Designing a minibinder against ribosomal silencing factor RsfS

The target is the ribosomal silencing factor RsfS from Gammaproteobacteria.

Target sequence: MQSKTLREFIIDKLDDLKGDAIVAIDVQGKSDITDCMILCTGTSTRHVSALADNLIQESRLAGIRALGTEGQKLSDWVVIDFGEVIVHVMQEESRRVYELEALWSE

Starting binder sequence: MSEREKRKLRLIEYAVRNTIARQRIALRRILESDDPEVIEEMKKRRIRIVKRFFRTLRRLERLP

All structures and binding effects described here are predicted by computation, not measured in a laboratory.

The first variant makes the mutation Leu11→His in helix 1 of the starting binder, our initial baseline, and is predicted to bind much more weakly. Leu11 rests against the target's Leu103, whereas with histidine the binder cannot be placed reliably. A polar ring is probably a poor substitute in this hydrophobic contact.

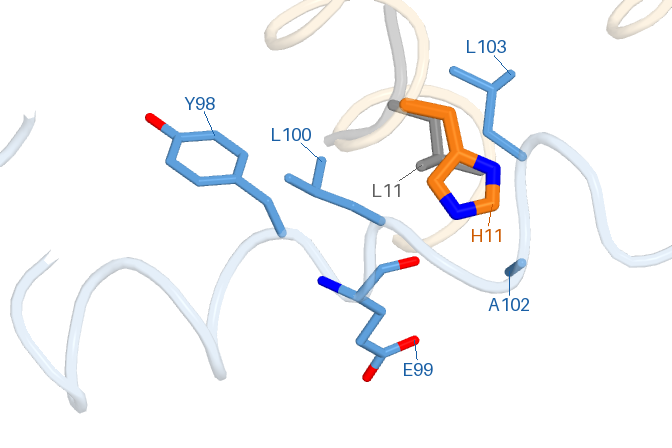
Leu11→His on the baseline pose near target Leu100 and Leu103, with the old side chain gray, the new one orange and target residues blue. Here and below, any dashes link polar atoms that lie close in one sampled model; the discussion ignores those that don't recur across predictions.

Arg10→Lys, also in helix 1, leaves predicted affinity about the same. Arginine touches the target's Val97 and Tyr98, hydrogen-bonds to the Val97 backbone and forms a salt bridge with Glu99. Lysine retains only the packing against Val97, suggesting that the other interactions add little. The baseline keeps Arg10.

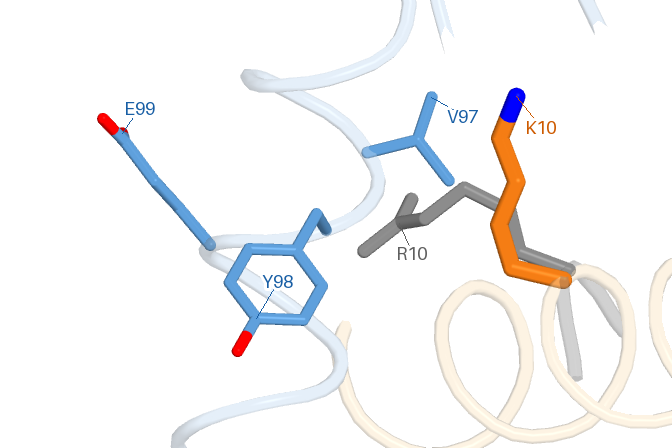
Arg10→Lys beside target Val97, Tyr98 and Glu99.

With Leu11→Arg, predicted affinity decreases sharply. A long, charged side chain replaces the leucine that meets the target's Leu103, and no dependable binding arrangement emerges. The site seems to need a nonpolar residue.

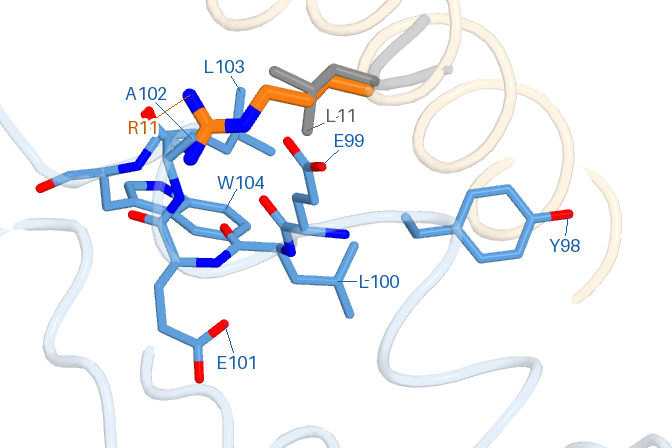
Leu11→Arg overlaid on the baseline pose, with target residues Tyr98 through Trp104.

The Tyr14→Gln variant is predicted to bind far more weakly. From helix 1, tyrosine contacts the target's Met37, Trp77, His88, Tyr98, Leu100 and Leu103, and hydrogen-bonds to His88. The glutamine variant has no trustworthy modelled complex. Glutamine can form hydrogen bonds too, but it presumably cannot fill this largely hydrophobic pocket as an aromatic ring does.

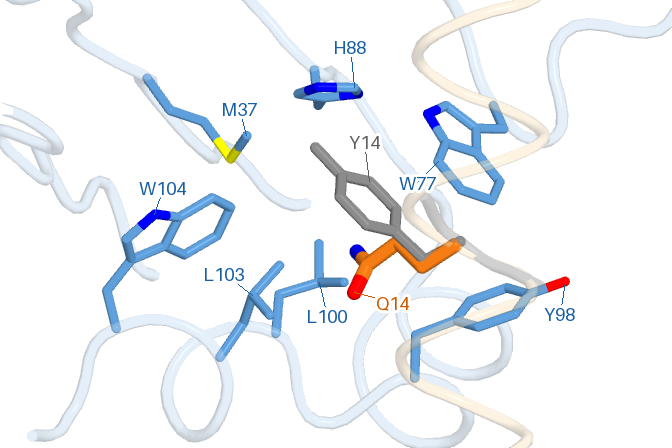
Tyr14→Gln on the baseline pose, among target Met37, Trp77, His88 and Tyr98.

In helix 2, Arg52→Asn increases predicted affinity. Arginine forms a salt bridge with the target's Asp35; the shorter asparagine instead engages a target loop, hydrogen-bonding to Ser31 and the Asp32 backbone while touching Ile33. The binder's Arg55 also gains a hydrogen bond to the backbone of target Gly29 and a contact with Lys30. A closer fit along this loop appears to outweigh the lost charge pair, and the variant becomes the baseline.

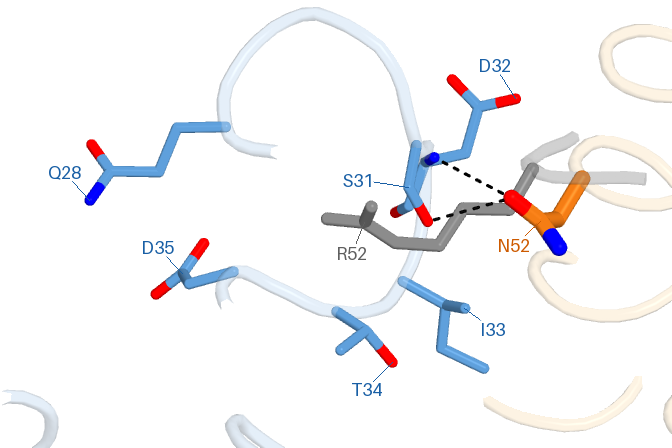
Arg52→Asn with target Ser31, Asp32, Ile33 and Asp35.

Leu11→His, repeated on this new baseline, is again predicted to bind much more weakly. Here the leucine lies against the target's Leu100, and histidine once more leaves the binder's position uncertain. The added loop contacts evidently do not compensate.

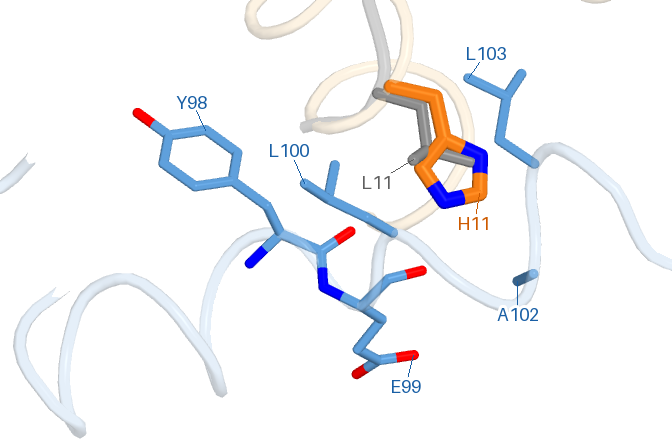
Leu11→His overlaid on the Asn52 baseline, near target Leu100 and Leu103.

Predicted affinity is essentially unchanged by Arg7→Lys in helix 1. Arginine only grazes the target's Glu99, while lysine forms a salt bridge with it. Such pairs often yield little when water competes for both charges, which may be the case here. Arg7 stays.

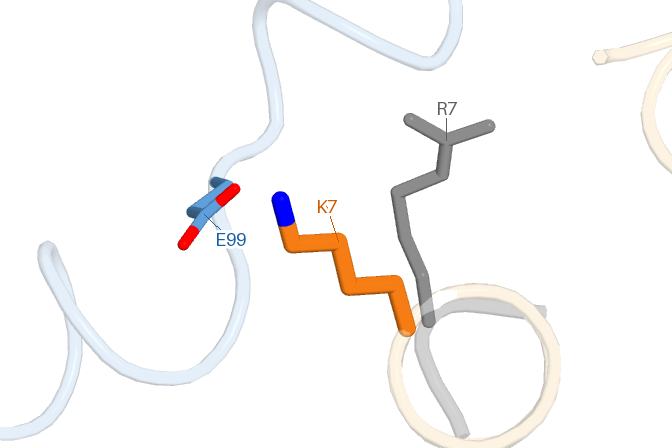
Arg7→Lys next to target Glu99.

The Asn52→Tyr variant is predicted to bind more weakly. Tyrosine reaches the target's Val27 and Trp104 but gives up asparagine's contacts with Ser31, Asp32 and Ile33. Elsewhere, binder Tyr14 loses its hydrogen bond to target His88, and binder Arg22 leaves target Ile33 and Asp81 for a salt bridge with Asp35. The bulky ring seems to suit the loop less well and to disturb other parts of the interface.

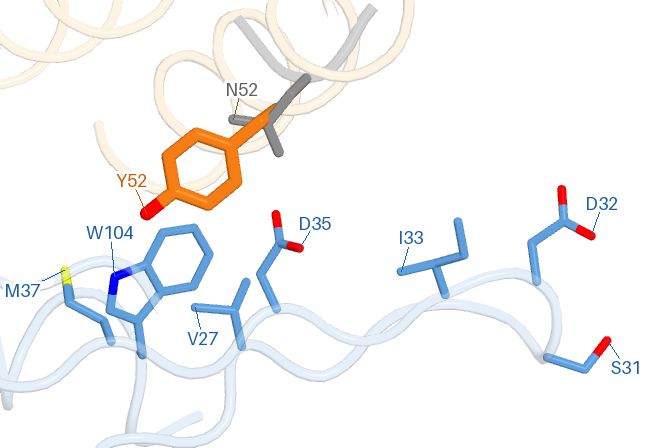
Asn52→Tyr with target Val27, Ser31, Asp32, Ile33 and Trp104.

Predicted affinity decreases with Arg45→Ala in helix 2. Arginine pairs with the target's Asp81, lies against Leu67 and Gly83, and hydrogen-bonds to the Gly83 backbone. Alanine makes no lasting contact, and binder Ile49 also loses touch with target Ile33. Both reach and positive charge probably matter at this position.

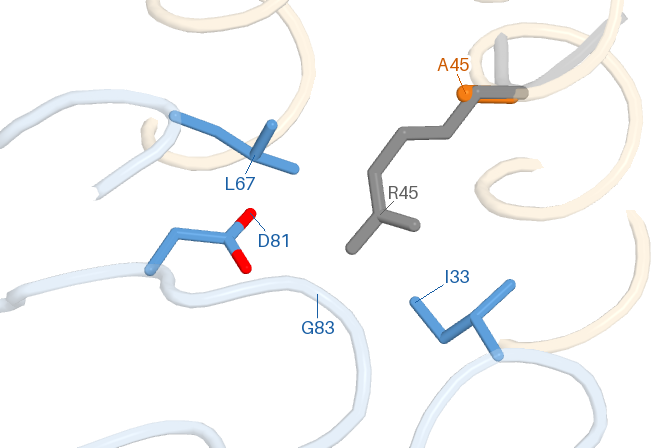
Arg45→Ala with target Ile33, Leu67, Asp81 and Gly83.

Leu11→Lys causes a large decrease in predicted affinity. The leucine's contact with target Leu100 gives way to a complex that cannot be modelled with confidence. Histidine, arginine and lysine thus all point to a need for hydrophobic packing here, although an effect on the binder's own fold is also possible.

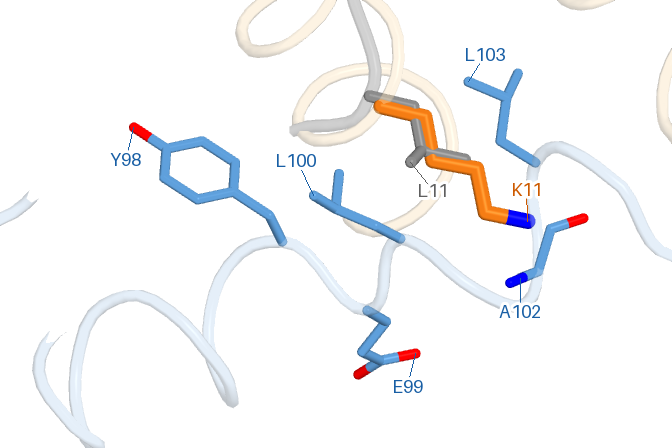
Leu11→Lys placed on the baseline pose, near target Leu100 and Leu103.

With Arg7→Asn, the binder is predicted to bind far more weakly. No reliable placement is found, which arginine's marginal contact with target Glu99 does not explain. Since lysine is tolerated, the cause may be the lost positive charge or asparagine's low tendency to form a helix.

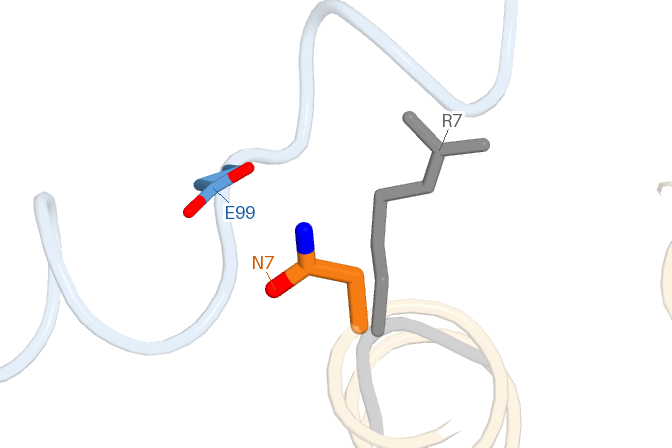
Arg7→Asn overlaid on the baseline pose beside target Glu99.

Glu13→His, in helix 1, lowers predicted affinity. Glutamate both touches the target's Tyr98 and hydrogen-bonds to it. Histidine keeps the contact without the bond, and the neighboring binder Tyr14 loses its hydrogen bond to target His88. The carboxylate may help hold this group of polar interactions in register.

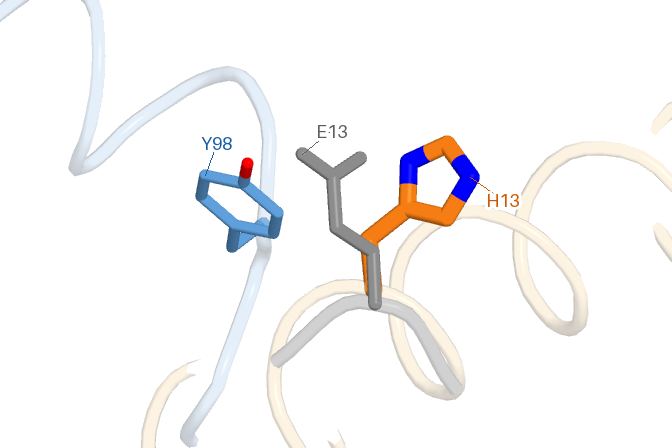
Glu13→His beside target Tyr98.

The Ile25→Met variant is predicted to bind much more weakly. Isoleucine, in helix 1, covers the target strand from Leu67 through Glu70 and also meets Asp81. With methionine, the binder finds no convincing position. Both residues are hydrophobic, so isoleucine's compact, branched shape is the likely advantage.

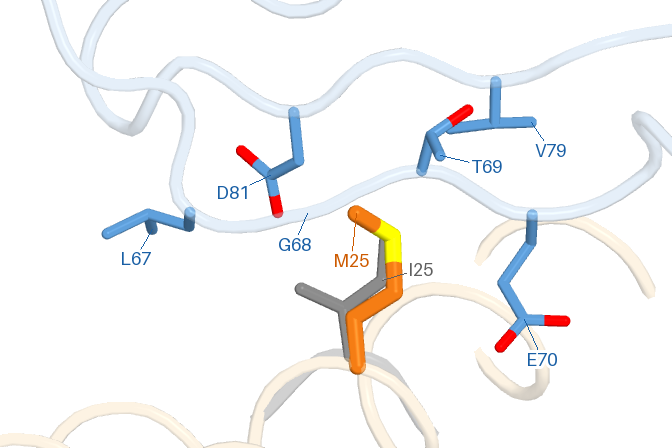
Ile25→Met on the baseline pose, with target Leu67 through Glu70, Val79 and Asp81.

With Leu60→Ile, near the end of helix 2, the binder is predicted to bind more tightly. Leucine sits against the target's Leu103 and isoleucine only brushes it, so the local contact does not explain the gain. A small shift of the binder might, since its Arg7 now rests against target Glu99 and its Arg45 hydrogen-bonds to the backbone of target Ile33. Ile60 joins Asn52 in the baseline.

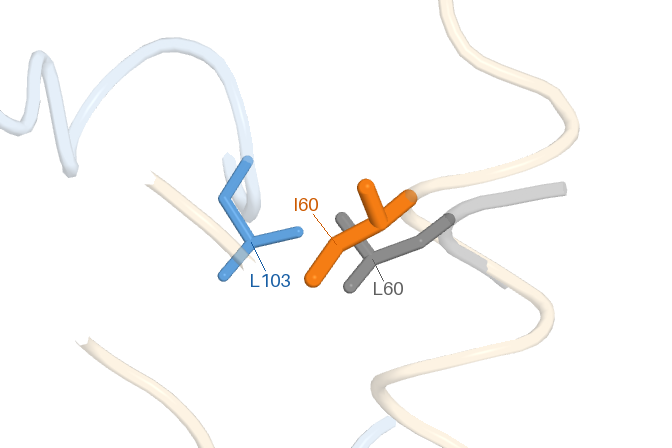
Leu60→Ile beside target Leu103.

Arg22→Leu, in helix 1, greatly increases predicted affinity. In the baseline, arginine contacts the target's Ile33 and Ile86 and hydrogen-bonds to Thr34. Leucine settles against Asp81 and Ile86, plausibly covering this strand surface without the cost of burying arginine's charge. The gain comes although binder Arg7 loses its packing with target Glu99, binder Arg24 its salt bridge to target Glu70, and binder Arg45 its hydrogen bond to target Gly83. Leu22 is carried forward.

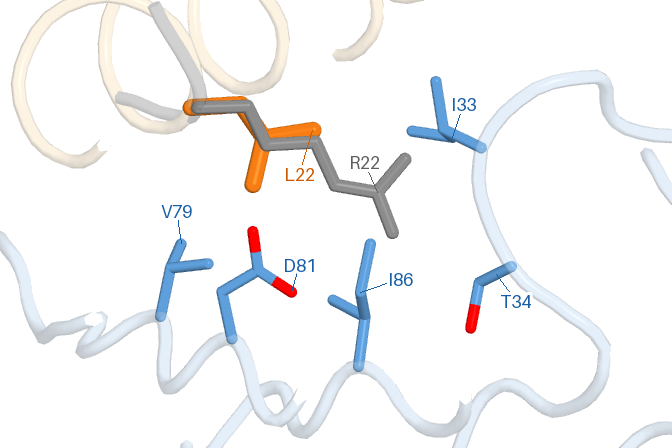
Arg22→Leu with target Ile33, Thr34, Asp81 and Ile86.

Predicted affinity falls steeply with Ile25→Glu. Of isoleucine's target contacts, glutamate keeps only Gly68, and it brings a negative charge near Glu70 and Asp81, which probably repel it. Binder Glu13 also loses its hydrogen bond to target Tyr98, and binder Arg29 its contact with target Leu67. The salt bridge from binder Arg24 to target Glu70 returns but does not make up the difference.

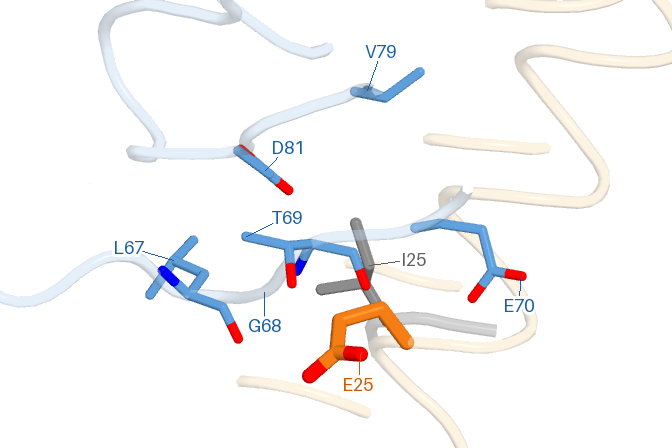
Ile25→Glu with target Gly68, Glu70 and Asp81.

Ile25→Arg is predicted to bind far more weakly as well. Arginine still reaches the target's Leu67, Gly68 and Glu70, but no longer Thr69 or Asp81. The binder's Ala21 and Met42 lose their packing against target Val79 and Leu67, respectively, and its Arg28 loses a hydrogen bond to the target's Thr69 backbone. Even a complementary charge apparently cannot replace isoleucine's fit.

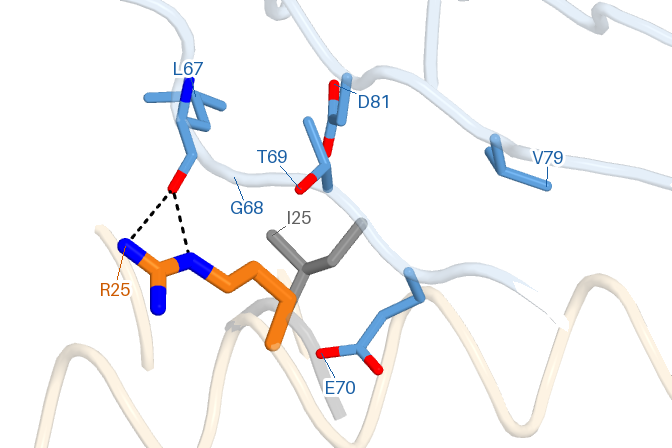
Ile25→Arg with target Leu67 through Glu70, Val79 and Asp81.

In helix 2, Ile49→Trp sharply decreases predicted affinity. Tryptophan keeps isoleucine's contact with the target's Ile33 and adds Ile86, while binder Arg24 regains its salt bridge to target Glu70. These contacts do not account for the loss, though the large ring may crowd the interface.

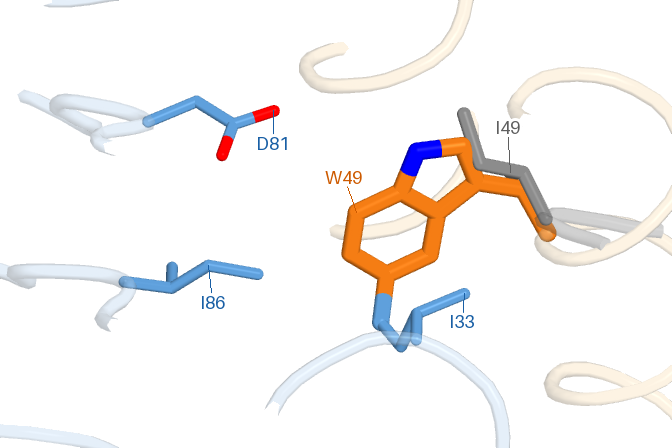
Ile49→Trp with target Ile33, Asp81 and Ile86.

The best design of the series therefore carries Arg22→Leu, Arg52→Asn and Leu60→Ile, and is predicted to bind much more tightly than the starting binder, with a confidently modelled interface.

Final binder sequence: MSEREKRKLRLIEYAVRNTIALQRIALRRILESDDPEVIEEMKKRRIRIVKNFFRTLRRIERLP

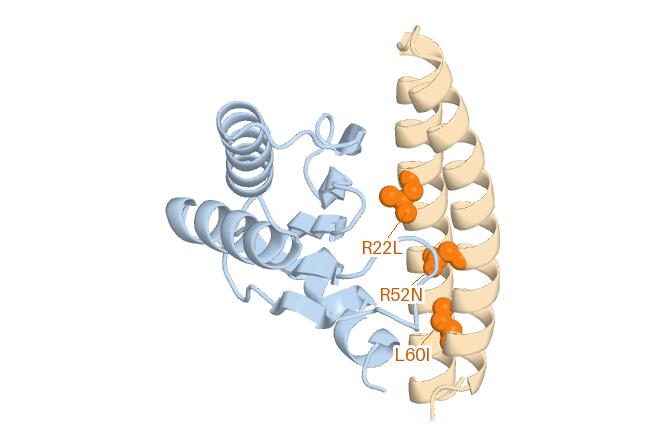
The final complex, with the target pale blue, the binder pale orange and its Leu22, Asn52 and Ile60 side chains as orange spheres.

Against RsfS, the predictions favor a first helix that presents well-fitted hydrophobic side chains: an aromatic Tyr14 in the pocket around target Trp77, His88 and Tyr98, Leu11 near target Leu100 and Leu103, Leu22 against target Ile86, and a branched Ile25 on the target strand from Leu67 to Glu70. They also favor Glu13 as a hydrogen-bond partner for target Tyr98, and arginine or lysine at binder positions 7 and 10.

On the second helix, they favor a long, positive Arg45 for target Asp81, a small, polar Asn52 for the target loop from Ser31 to Ile33, and isoleucine at positions 49 and 60. The binder changes they argue against are polar or charged residues at 11, loss of the ring at 14, asparagine at 7, flexible or charged replacements at 25, and bulky aromatics at 49 and 52. Throughout, predicted affinity appears to depend more on how well a side chain fits than on adding salt bridges.